# Fitting an Antibody to a MurR/RpiR-Family Regulator, One Candidate at a Time

The target is a MurR/RpiR family transcriptional regulator from Rhizobium, possibly just one domain of it. The binder is an antibody Fv, a heavy-chain and a light-chain variable domain. Both the structures and the outcomes here come from computer predictions; nothing was measured at the bench. Residues are numbered sequentially along each chain shown, not by an antibody scheme.

Target sequence: MDMIDIERSARPTTIKDLKGLVVSRTVVLPDQLKKVAQFAFERPEEMAFGTIKSISVSCGVAPQTVLRLAHAFGFNGFRDFKALFRAHLRNM

Starting design: VH: QVQLVQSGAEVKKPGASVKVSCKASGYTFTEYLMHWVRQAPGQGLEWMGWIEPEIDVTNFAQIFQGRVTLTRDTSISTAYMDLNRLKSDDTAVYYCARPSPYYDDDSGNAMGVWGAGTTVTVSS VL: DIQMTQSPSSLSASVGDRVTITCQASQDIEGSLNWYQQQPGKAPKLLIYDATSLHTGVPSRFSGSGSGTDFTFTISSLQPEDIGTYYCQQSYIGSTFGGGTKLEIK

The two are predicted to dock like this:
């Protein structure tokens, strides 16, 4: 399954789904995107309540790299991606 | 200095395919989505999809699923839109567009840079 | 897909008039709404991003407001160069343009 099919059938809805895509190599992230992904998996609260700017500073990447991670997982933008992390925290 | 240069006008028959190119310059091609938008004569704008050019992720409008293919060649900073099984109502101007780099735009889909458009005419 | 209903479809106004155009989304899109101007024979030009923010170089007579489902675009004092067709665009899920508003100068 490739990233095109995620948008057609279902987006990832959990952090476990995101990790699964990376571990299975369905999504292969370049080094800068890996930095943001690792931060997101380790600090879901910072993703849920942070901004593109605050997250980029924390990860040591350009702000648009945070947007690019959202697109790499098939989200239309950061707002939609952030909602996954908010849902994760709500369901813990 | 940022430019999107599109391929020239095309005339096609129903049932054929068309491939429109969009060559980017003045920025790092792989750092931005590339959108495709068309406009039939006298009609409004219609979003077709976007491609994320580094890892080749795409997203399409539902009505184009199965008919449109978005690709790119990162070595020449060029995006491509391929539309197959052409019909007369596919006659339109086809635009490529790049998002603006605004940090407070969470979507990344506000299109601040546009190509001049490629006219595709489908007629028998 | 999210539907965008834009109104009016056309309008005619005089230089100096205040012009208002609206868009309504079929579902909550928060602030993910952009506005464009297209002059005849030209590519669209971004005016407003994220509902309220001016794109670089856009005159302050242009403004946007709204969130959720209802959005408004305003030209405070119409100028001759403001002719064209105006489009809203949601960017919350994929993208969808409104049907357009053709603005003519009397």
């Amino acid at each position: 399954m490739d990233m095109i099919d995620i948008e057609r059938s279902a987006r990832p809805t959990t952090i476990k789904d995101l990790k699964g895509l990376v571990v299975s190599r369905t999504v292969v992230l370049p080094d800068q995107l890996k930095k943001v992904a690792q931060f997101a998996f380790e600090r879901p609260e910072e993703m849920a309540f942070g901004t593109i700017k605050s997250i980029s500073v924390s990860c040591g990447v350009a702000p648009q790299t945070v947007l690019r991670l959202a697109h790499a997982f098939g989200f239309n933008g950061f707002r939609d991606f952030k909602a996954l992390f908010r849902a994760h925290l709500r369901n813990m | 200095q940022v430019q999107l240069v599109q391929s020239g006008a095309e005339v096609k028959k129903p049932g054929a395919s068309v491939k429109v190119s969009c060559k980017a310059s003045g920025y790092t091609f792989t750092e931005y989505l590339m959108h495709w938008v068309r406009q039939a004569p006298g009609q409004g704008l219609e979003w077709m999809g976007w491609i994320e050019p580094e890892i080749d992720v795409t997203n399409f409008a539902q009505i184009f699923q199965g008919r449109v293919t978005l690709t790119r060649d990162t070595s020449i900073s060029t995006a491509y839109m391929d539309l197959n099984r052409l019909k007369s109502d596919d006659t339109a101007v086809y635009y490529c567009a790049r998002p603006s780099p605004y940090y407070d735009d969470d979507s990344g889909n506000a299109m601040g840079v546009w190509g001049a458009g490629t006219t595709v005419t489908v007629s028998s | 897909d999210i539907q965008m209903t834009q109104s009016p479809s056309s309008l005619s106004a005089s230089v100096g008039d205040r012009v208002t155009i609206t868009c309504q989304a079929s579902q909550d899109i928060e602030g993910s709404l952009n506005w464009y101007q297209q002059q005849p024979g030209k590519a669209p030009k971004l005016l407003i991003y994220d509902a309220t923010s001016l794109h670089t170089g856009v005159p302050s007579r242009f403004s946007g407001s709204g969130s959720g489902t209802d959005f408004t675009f305003t030209i405070s004092s119409l100028q001759p160069e403001d002719i064209g067709t105006y489009y809203c665009q949601q960017s919350y899920i994929g993208s969808t343009f409104g049907g357009g508003t053709k603005l003519e100068i009397k």

The starting antibody sat across target helix residues such as Gln64, Arg68 and His71, and the nearby stretch from Gly74 to Asp80. Heavy-chain Trp50, in CDR-H2, lay against His71 and hydrogen-bonded to Asn76. Heavy-chain Asp106, in CDR-H3, and light-chain Glu30 and Asp50 formed salt bridges with Arg79. This design was the first reference. Each candidate was compared with the reference of the moment, and replaced it only if it was predicted to do better.

## Heavy-chain Glu31 to Asp and Tyr102 to Pro, light-chain Ser32 to Arg

Glu31, in CDR-H1, hydrogen-bonded to target Gln64. Tyr102, in CDR-H3, had no steady target contact. Ser32, in CDR-L1, hydrogen-bonded to target Arg79.

The candidate was predicted to bind far more tightly and became the reference, carrying all three replacements. Asp31 now formed a salt bridge with Arg68, while heavy-chain Glu54 gave up its own salt bridge there. Pro102 still touched nothing steadily. Light-chain Arg32 lay against Arg79 despite their matching positive charges. The new Asp31 pairing may have helped, but the three effects cannot be separated.

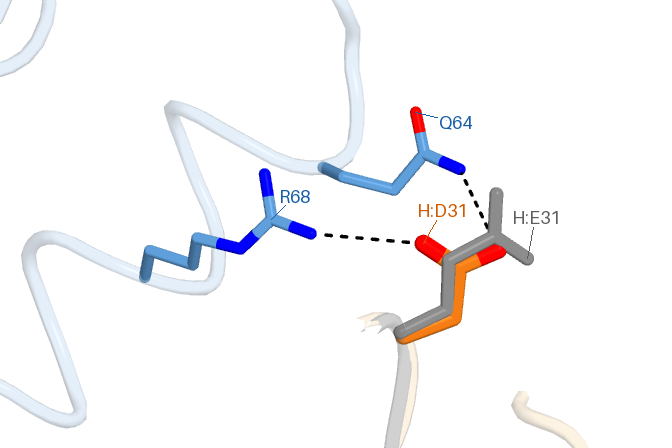
Heavy-chain Glu31 to Asp beside target Gln64 and Arg68, with the old side chain in gray, the new one in orange and the target's residues in blue. The close-ups each come from a single predicted structure, whose polar contacts are dashed; some don't hold up in repeat predictions, and the text doesn't count them.

## Heavy-chain Trp50 to Leu

Trp50 still held its place in CDR-H2, against His71 and hydrogen-bonded to Asn76. This was the only replacement.

In silico, the candidate underperformed the reference by a wide margin, and the reference stayed. The model did not settle on a reliable placement, so there are no new contacts to interpret. Leucine is smaller, lacks an aromatic ring and cannot form a side-chain hydrogen bond, which probably explains much of the loss.

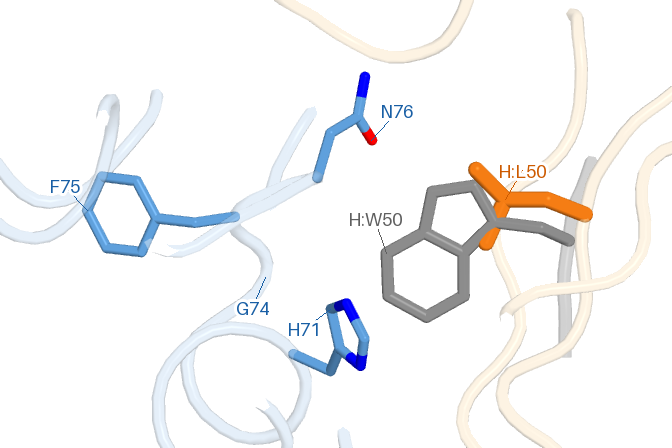
Heavy-chain Trp50 to Leu, near target His71, Gly74, Phe75 and Asn76.

## Heavy-chain Asn109 to Tyr, light-chain Ile93 to Val and Gly94 to Trp

Asn109, in CDR-H3, hydrogen-bonded through its side chain to the backbone of Asn76. In CDR-L3, Ile93 rested on Arg11, and Gly94 made a backbone hydrogen bond to Asn76.

This candidate was predicted to bind more weakly, so it was set aside. Yet Tyr109 touched Asn76, Gly77, Arg79 and Asp80 and gained hydrogen bonds, Val93 stayed on Arg11, and Trp94 kept the backbone bond while adding contact with Arg11. The antibody also shifted on the target. The contacts do not explain the drop; they show only that more of them need not mean a better prediction.

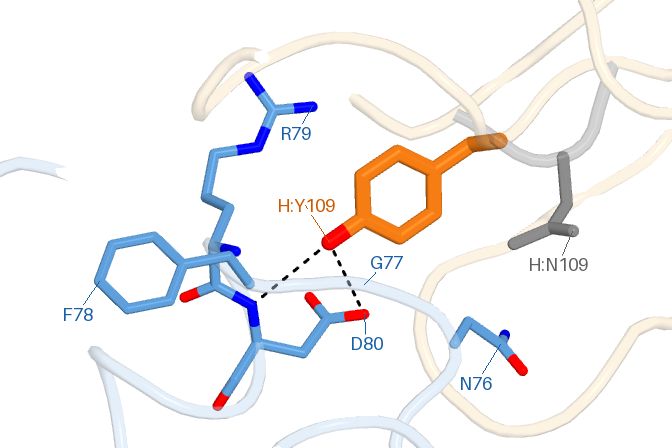
Heavy-chain Asn109 to Tyr, near target Asn76, Gly77, Phe78, Arg79 and Asp80.

## Heavy-chain Leu33 to His, Glu52 to Thr and Ile55 to Ser

Leu33, in CDR-H1, packed against His71. Glu52, in CDR-H2, touched Arg68 and His71 and formed a salt bridge with Arg68. Nearby Ile55 covered Leu33, Arg68 and Ala72 of the target.

The candidate fell far below the reference, which was kept. No dependable pose emerged. Threonine has no charge to pair with Arg68, and serine offers less greasy surface than isoleucine; either could have contributed, as could the change at Leu33.

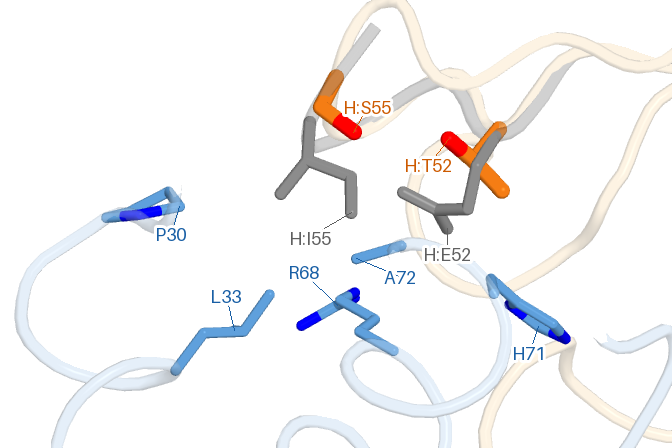
Heavy-chain Glu52 to Thr and Ile55 to Ser, near target Pro30, Leu33, Arg68, His71 and Ala72.

## Heavy-chain Leu33 to Pro, Asn59 to Thr and Asp105 to Ser

Leu33 packed on His71, as before. Asn59, in CDR-H2, only grazed Gly74 and Asn76. Asp105, in CDR-H3, touched Thr51 and Phe78, hydrogen-bonded to the backbone of Ile52 and paired with the positive charge of Lys82.

Predicted binding was much weaker, and the reference held. Again, the model gave no trustworthy arrangement to examine. Serine cannot supply the negative charge that Asp105 offered Lys82, a possible part of the loss that this combination cannot isolate.

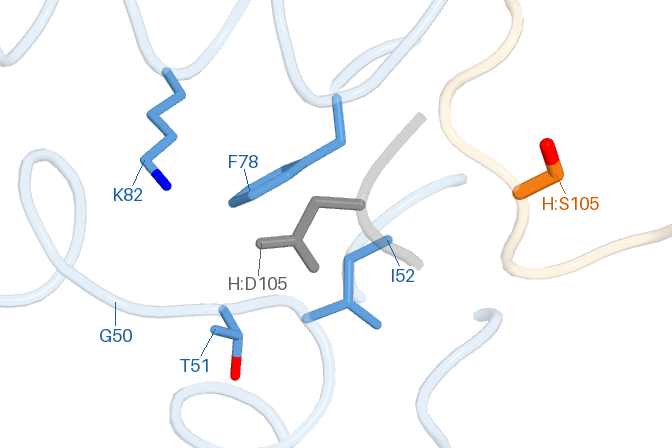
Heavy-chain Asp105 to Ser, near target Gly50, Thr51, Ile52, Phe78 and Lys82.

## Heavy-chain Leu33 to Phe, Glu52 to Tyr and Asp104 to Ser

This candidate altered Leu33 on His71 and Glu52 in its salt bridge with Arg68. The third residue, Asp104 in CDR-H3, made only slight contact with Ile52.

The result was a large predicted loss, leaving the reference unchanged. The new side chains had no reliable placement. Tyrosine is large and aromatic but lacks glutamate's negative charge, so losing the partner for Arg68 is a plausible contributor.

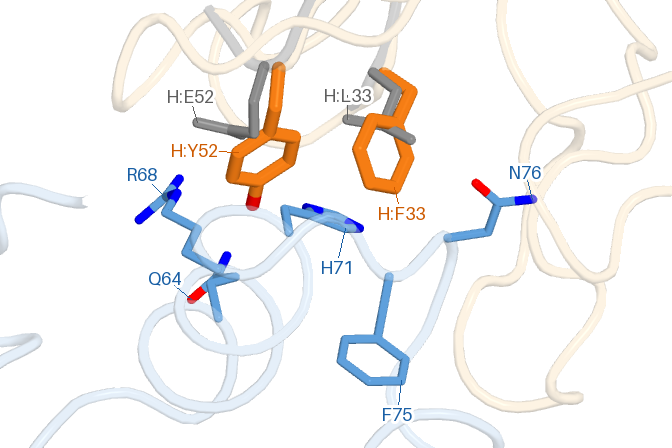
Heavy-chain Leu33 to Phe and Glu52 to Tyr, near target Gln64, Arg68, His71, Phe75 and Asn76.

## Heavy-chain Ile55 to Val and Asp105 to Glu

Both replacements were conservative. Ile55 covered Leu33, Arg68 and Ala72; Asp105 had its contacts with Thr51 and Phe78, its hydrogen bond to the Ile52 backbone and its salt bridge with Lys82.

Even so, the candidate underperformed by a large margin and was not carried forward. Val55 touched Pro30 and Leu33 instead. Glu105 reached Ile52 and Phe78 but lost both the hydrogen bond and the salt bridge, even as heavy-chain Tyr103 gained contact with Leu67 and His71. Glutamate keeps the charge but is longer, so size may matter here as well.

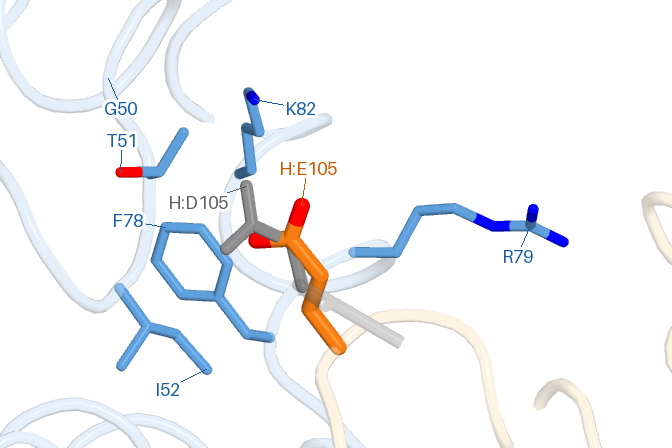
Heavy-chain Asp105 to Glu, near target Gly50, Thr51, Ile52, Phe78, Arg79 and Lys82.

## Heavy-chain Val57 to Phe and Asn59 to Tyr, light-chain Ile93 to Tyr

Val57, in CDR-H2, packed on Ala72, while Asn59 brushed Gly74 and Asn76. Light-chain Ile93 rested on Arg11.

This candidate was predicted to bind far more weakly, and the reference remained. Phe57 stayed on Ala72, and Tyr59 only skimmed Arg8. Tyr93 contacted Ala10, Arg11 and Gly74, with a hydrogen bond to the Ala10 backbone. The whole pose moved, perhaps to accommodate three bulkier side chains.

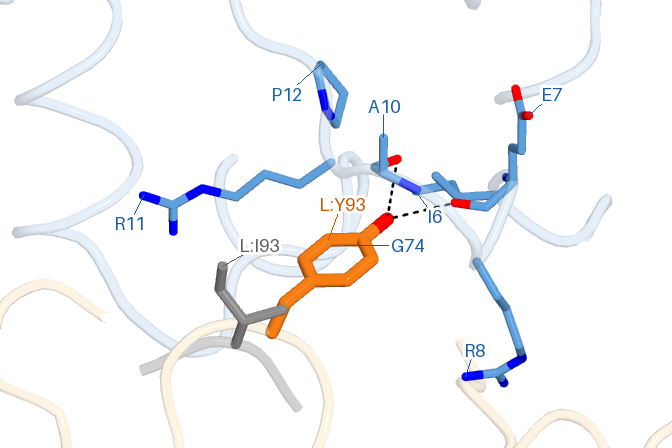
Light-chain Ile93 to Tyr, near target Ile6, Glu7, Arg8, Ala10, Arg11, Pro12 and Gly74.

## Light-chain Glu30 to Asn

In the reference, Glu30 in CDR-L1 made a backbone hydrogen bond to Arg79. It was replaced alone.

The candidate outperformed the reference in silico and took its place, so Asn30 was carried forward. Asn30 made only a light contact with Asp80. The pose shifted: light-chain Asp50 gained a salt bridge with Arg79 and Tyr103 reached Gln64, while Asp105 lost its contacts with Thr51 and the Ile52 backbone. Removing a negative charge near Asp80 may have eased repulsion.

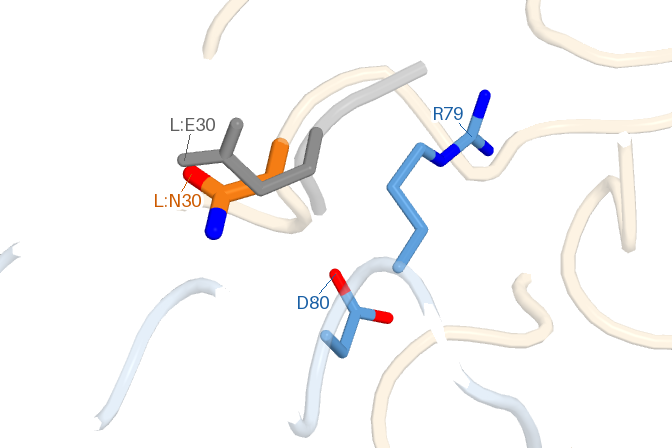
Light-chain Glu30 to Asn, near target Arg79 and Asp80.

## Heavy-chain Asp104 to Glu and Asp105 to Glu, light-chain Ser91 to Arg

In the new reference, Asp104 touched Ile52 lightly and Asp105 did the same with Arg79. Ser91, in CDR-L3, made a backbone hydrogen bond to Asn76.

A large predicted loss followed, and the reference stayed put. Glu104 behaved like its predecessor, and Glu105 packed on Phe78. Arg91 kept the backbone bond but brought a positive charge close to Arg79, a likely source of repulsion. Ile93 also lost its contact with Arg11.

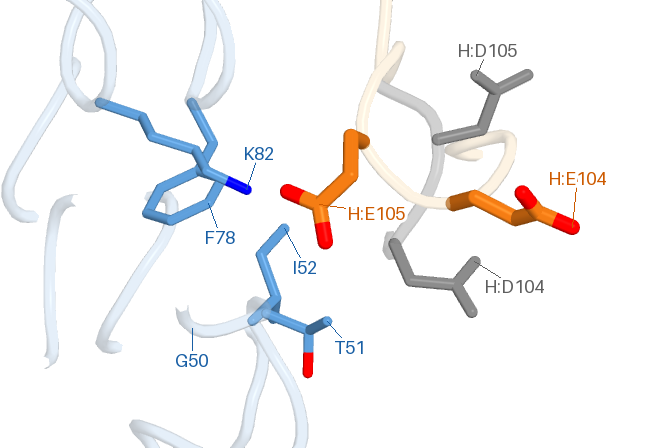
Heavy-chain Asp104 to Glu and Asp105 to Glu, near target Gly50, Thr51, Ile52, Phe78 and Lys82.

## Heavy-chain Glu54 to Gln and Asp56 to Gly

Both positions are in CDR-H2. Glu54 lay against Arg68, and Asp56 had no steady contact with the target.

The pair was predicted to bind more tightly and became the reference. Gln54 remained against Arg68, Gly56 touched nothing steadily, and Ile55 lost contact with Leu33. These contacts do not account for the gain, nor do they show which replacement produced it.

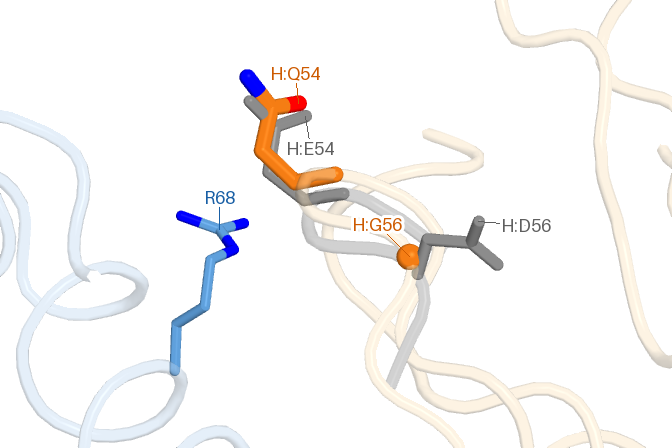
Heavy-chain Glu54 to Gln and Asp56 to Gly, near target Arg68.

## Light-chain Tyr92 to Lys

Tyr92, in CDR-L3, made a backbone hydrogen bond to Arg11 and packed on Asp80. Nothing else was replaced.

The candidate performed far worse in silico, so Tyr92 was retained. Lys92 kept the backbone bond but lost the contact with Asp80. With the backbone link intact, the loss probably stems from the side chain: lysine has no aromatic ring, and its charge found no steady partner in Asp80.

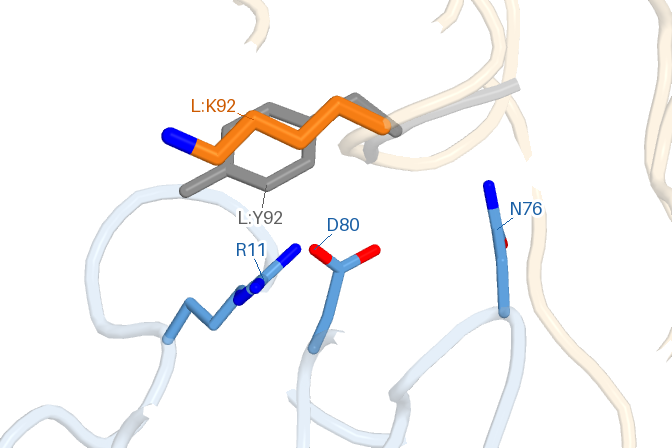
Light-chain Tyr92 to Lys, near target Arg11, Asn76 and Asp80.

## Light-chain Thr52 to Ser

Thr52, in CDR-L2, had no steady contact with the target.

Predicted binding was essentially unchanged, and the reference was kept. Ser52 made no steady contact either, which fits a small change between two polar side chains away from the interface.

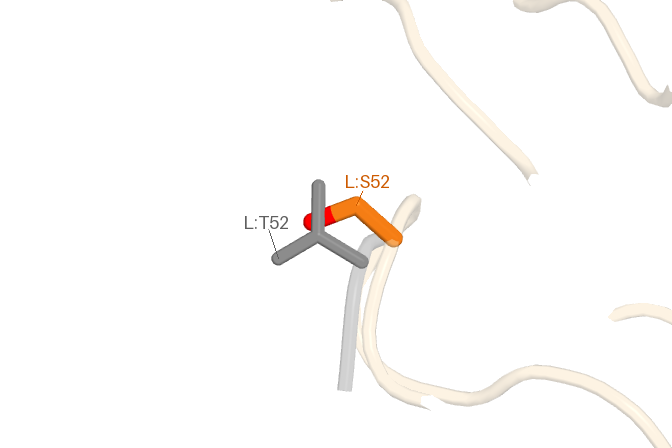
Light-chain Thr52 to Ser, with no target residue close enough to be drawn.

## Heavy-chain Asp31 to Pro, Leu33 to Phe and Gln54 to Arg

Asp31 now contacted and hydrogen-bonded to Gln64. Leu33 packed on His71, and Gln54 on Arg68.

This candidate was predicted to bind more weakly and was dropped. Pro31 had no steady contact, Phe33 covered His71 and Asn76, and Arg54 barely reached Gln64. As the pose shifted, Asn59 gained hydrogen bonds to Arg11 and the Gly74 backbone, but Glu52 lost its salt bridge with Arg68. Placing positively charged Arg54 near Arg68 may have encouraged the shift.

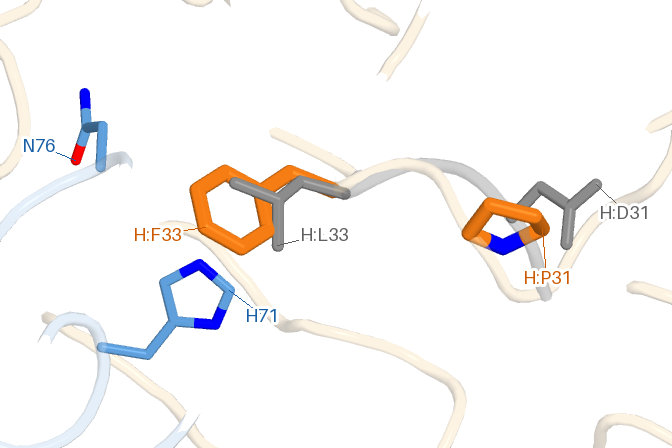
Heavy-chain Asp31 to Pro and Leu33 to Phe, near target His71 and Asn76.

## Heavy-chain Tyr103 to Phe and Asp106 to Tyr, light-chain Arg32 to Met

Tyr103 packed on Gln64 and Leu67, and Asp106 formed a salt bridge with Arg79. Light-chain Arg32 lay against Arg79 while pairing with Asp80.

The candidate underperformed heavily, and the reference survived. Phe103 kept its predecessor's contacts. Tyr106 made a backbone hydrogen bond to Arg79, and Met32 still touched Arg79 and Asp80, but neither can form a salt bridge. Losing those charge pairs is the likeliest reason, though their shares cannot be divided.

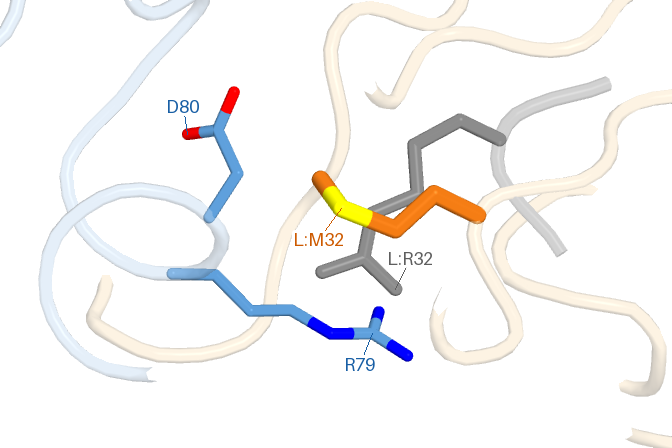
Light-chain Arg32 to Met, near target Arg79 and Asp80.

## The design that came out ahead

The best design overall was the reference set by Glu54 to Gln and Asp56 to Gly. It also carries heavy-chain Asp31 and Pro102 and light-chain Asn30 and Arg32, and is predicted to bind far more tightly than the starting antibody.

Final design: VH: QVQLVQSGAEVKKPGASVKVSCKASGYTFTDYLMHWVRQAPGQGLEWMGWIEPQIGVTNFAQIFQGRVTLTRDTSISTAYMDLNRLKSDDTAVYYCARPSPPYDDDSGNAMGVWGAGTTVTVSS VL: DIQMTQSPSSLSASVGDRVTITCQASQDINGRLNWYQQQPGKAPKLLIYDATSLHTGVPSRFSGSGSGTDFTFTISSLQPEDIGTYYCQQSYIGSTFGGGTKLEIK

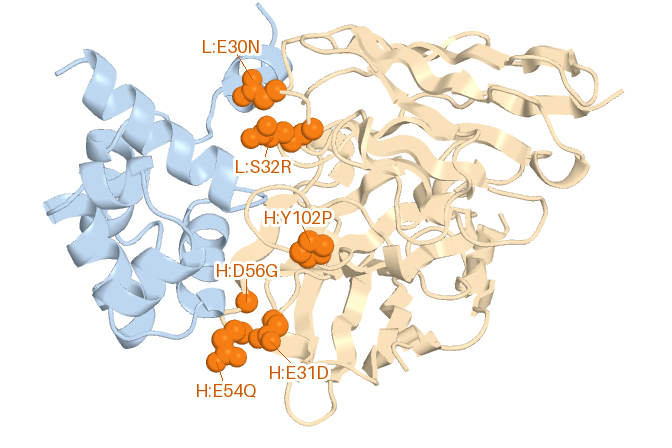
The whole final complex, with the target in pale blue, the binder in pale orange and the side chains that differ from the start as orange spheres.

## What this target wants from a binder

The predictions favor a large aromatic at heavy-chain position 50, where tryptophan meets His71 and Asn76, and tyrosine at light-chain position 92, beside Asp80. Each was tested alone, making these the clearest cases for leaving a residue in place.

Charge matters around them. The model favors keeping glutamate at heavy-chain 52 for Arg68, aspartate at heavy-chain 106 for Arg79 and arginine at light-chain 32 for Asp80. Their replacements always came in groups, so this advice is less certain. At light-chain 30, neutral asparagine is favored over glutamate, a result from a single replacement.

Leucine at heavy-chain 33 is the cautious choice against His71: histidine, proline and phenylalanine appeared only in weaker combinations. Aspartate at heavy-chain 105 is likewise safer than serine or glutamate, though its exact role remains unclear. Glutamine at heavy-chain 54 came with a gain alongside Gly56, while arginine there belonged to a weaker group.

What to avoid, on these predictions, is shrinking Trp50, stripping out charges that pair with the target, or adding positive charge near Arg68 or Arg79 without a nearby acidic partner. Extra bulk and extra contacts are no guarantee of a better design.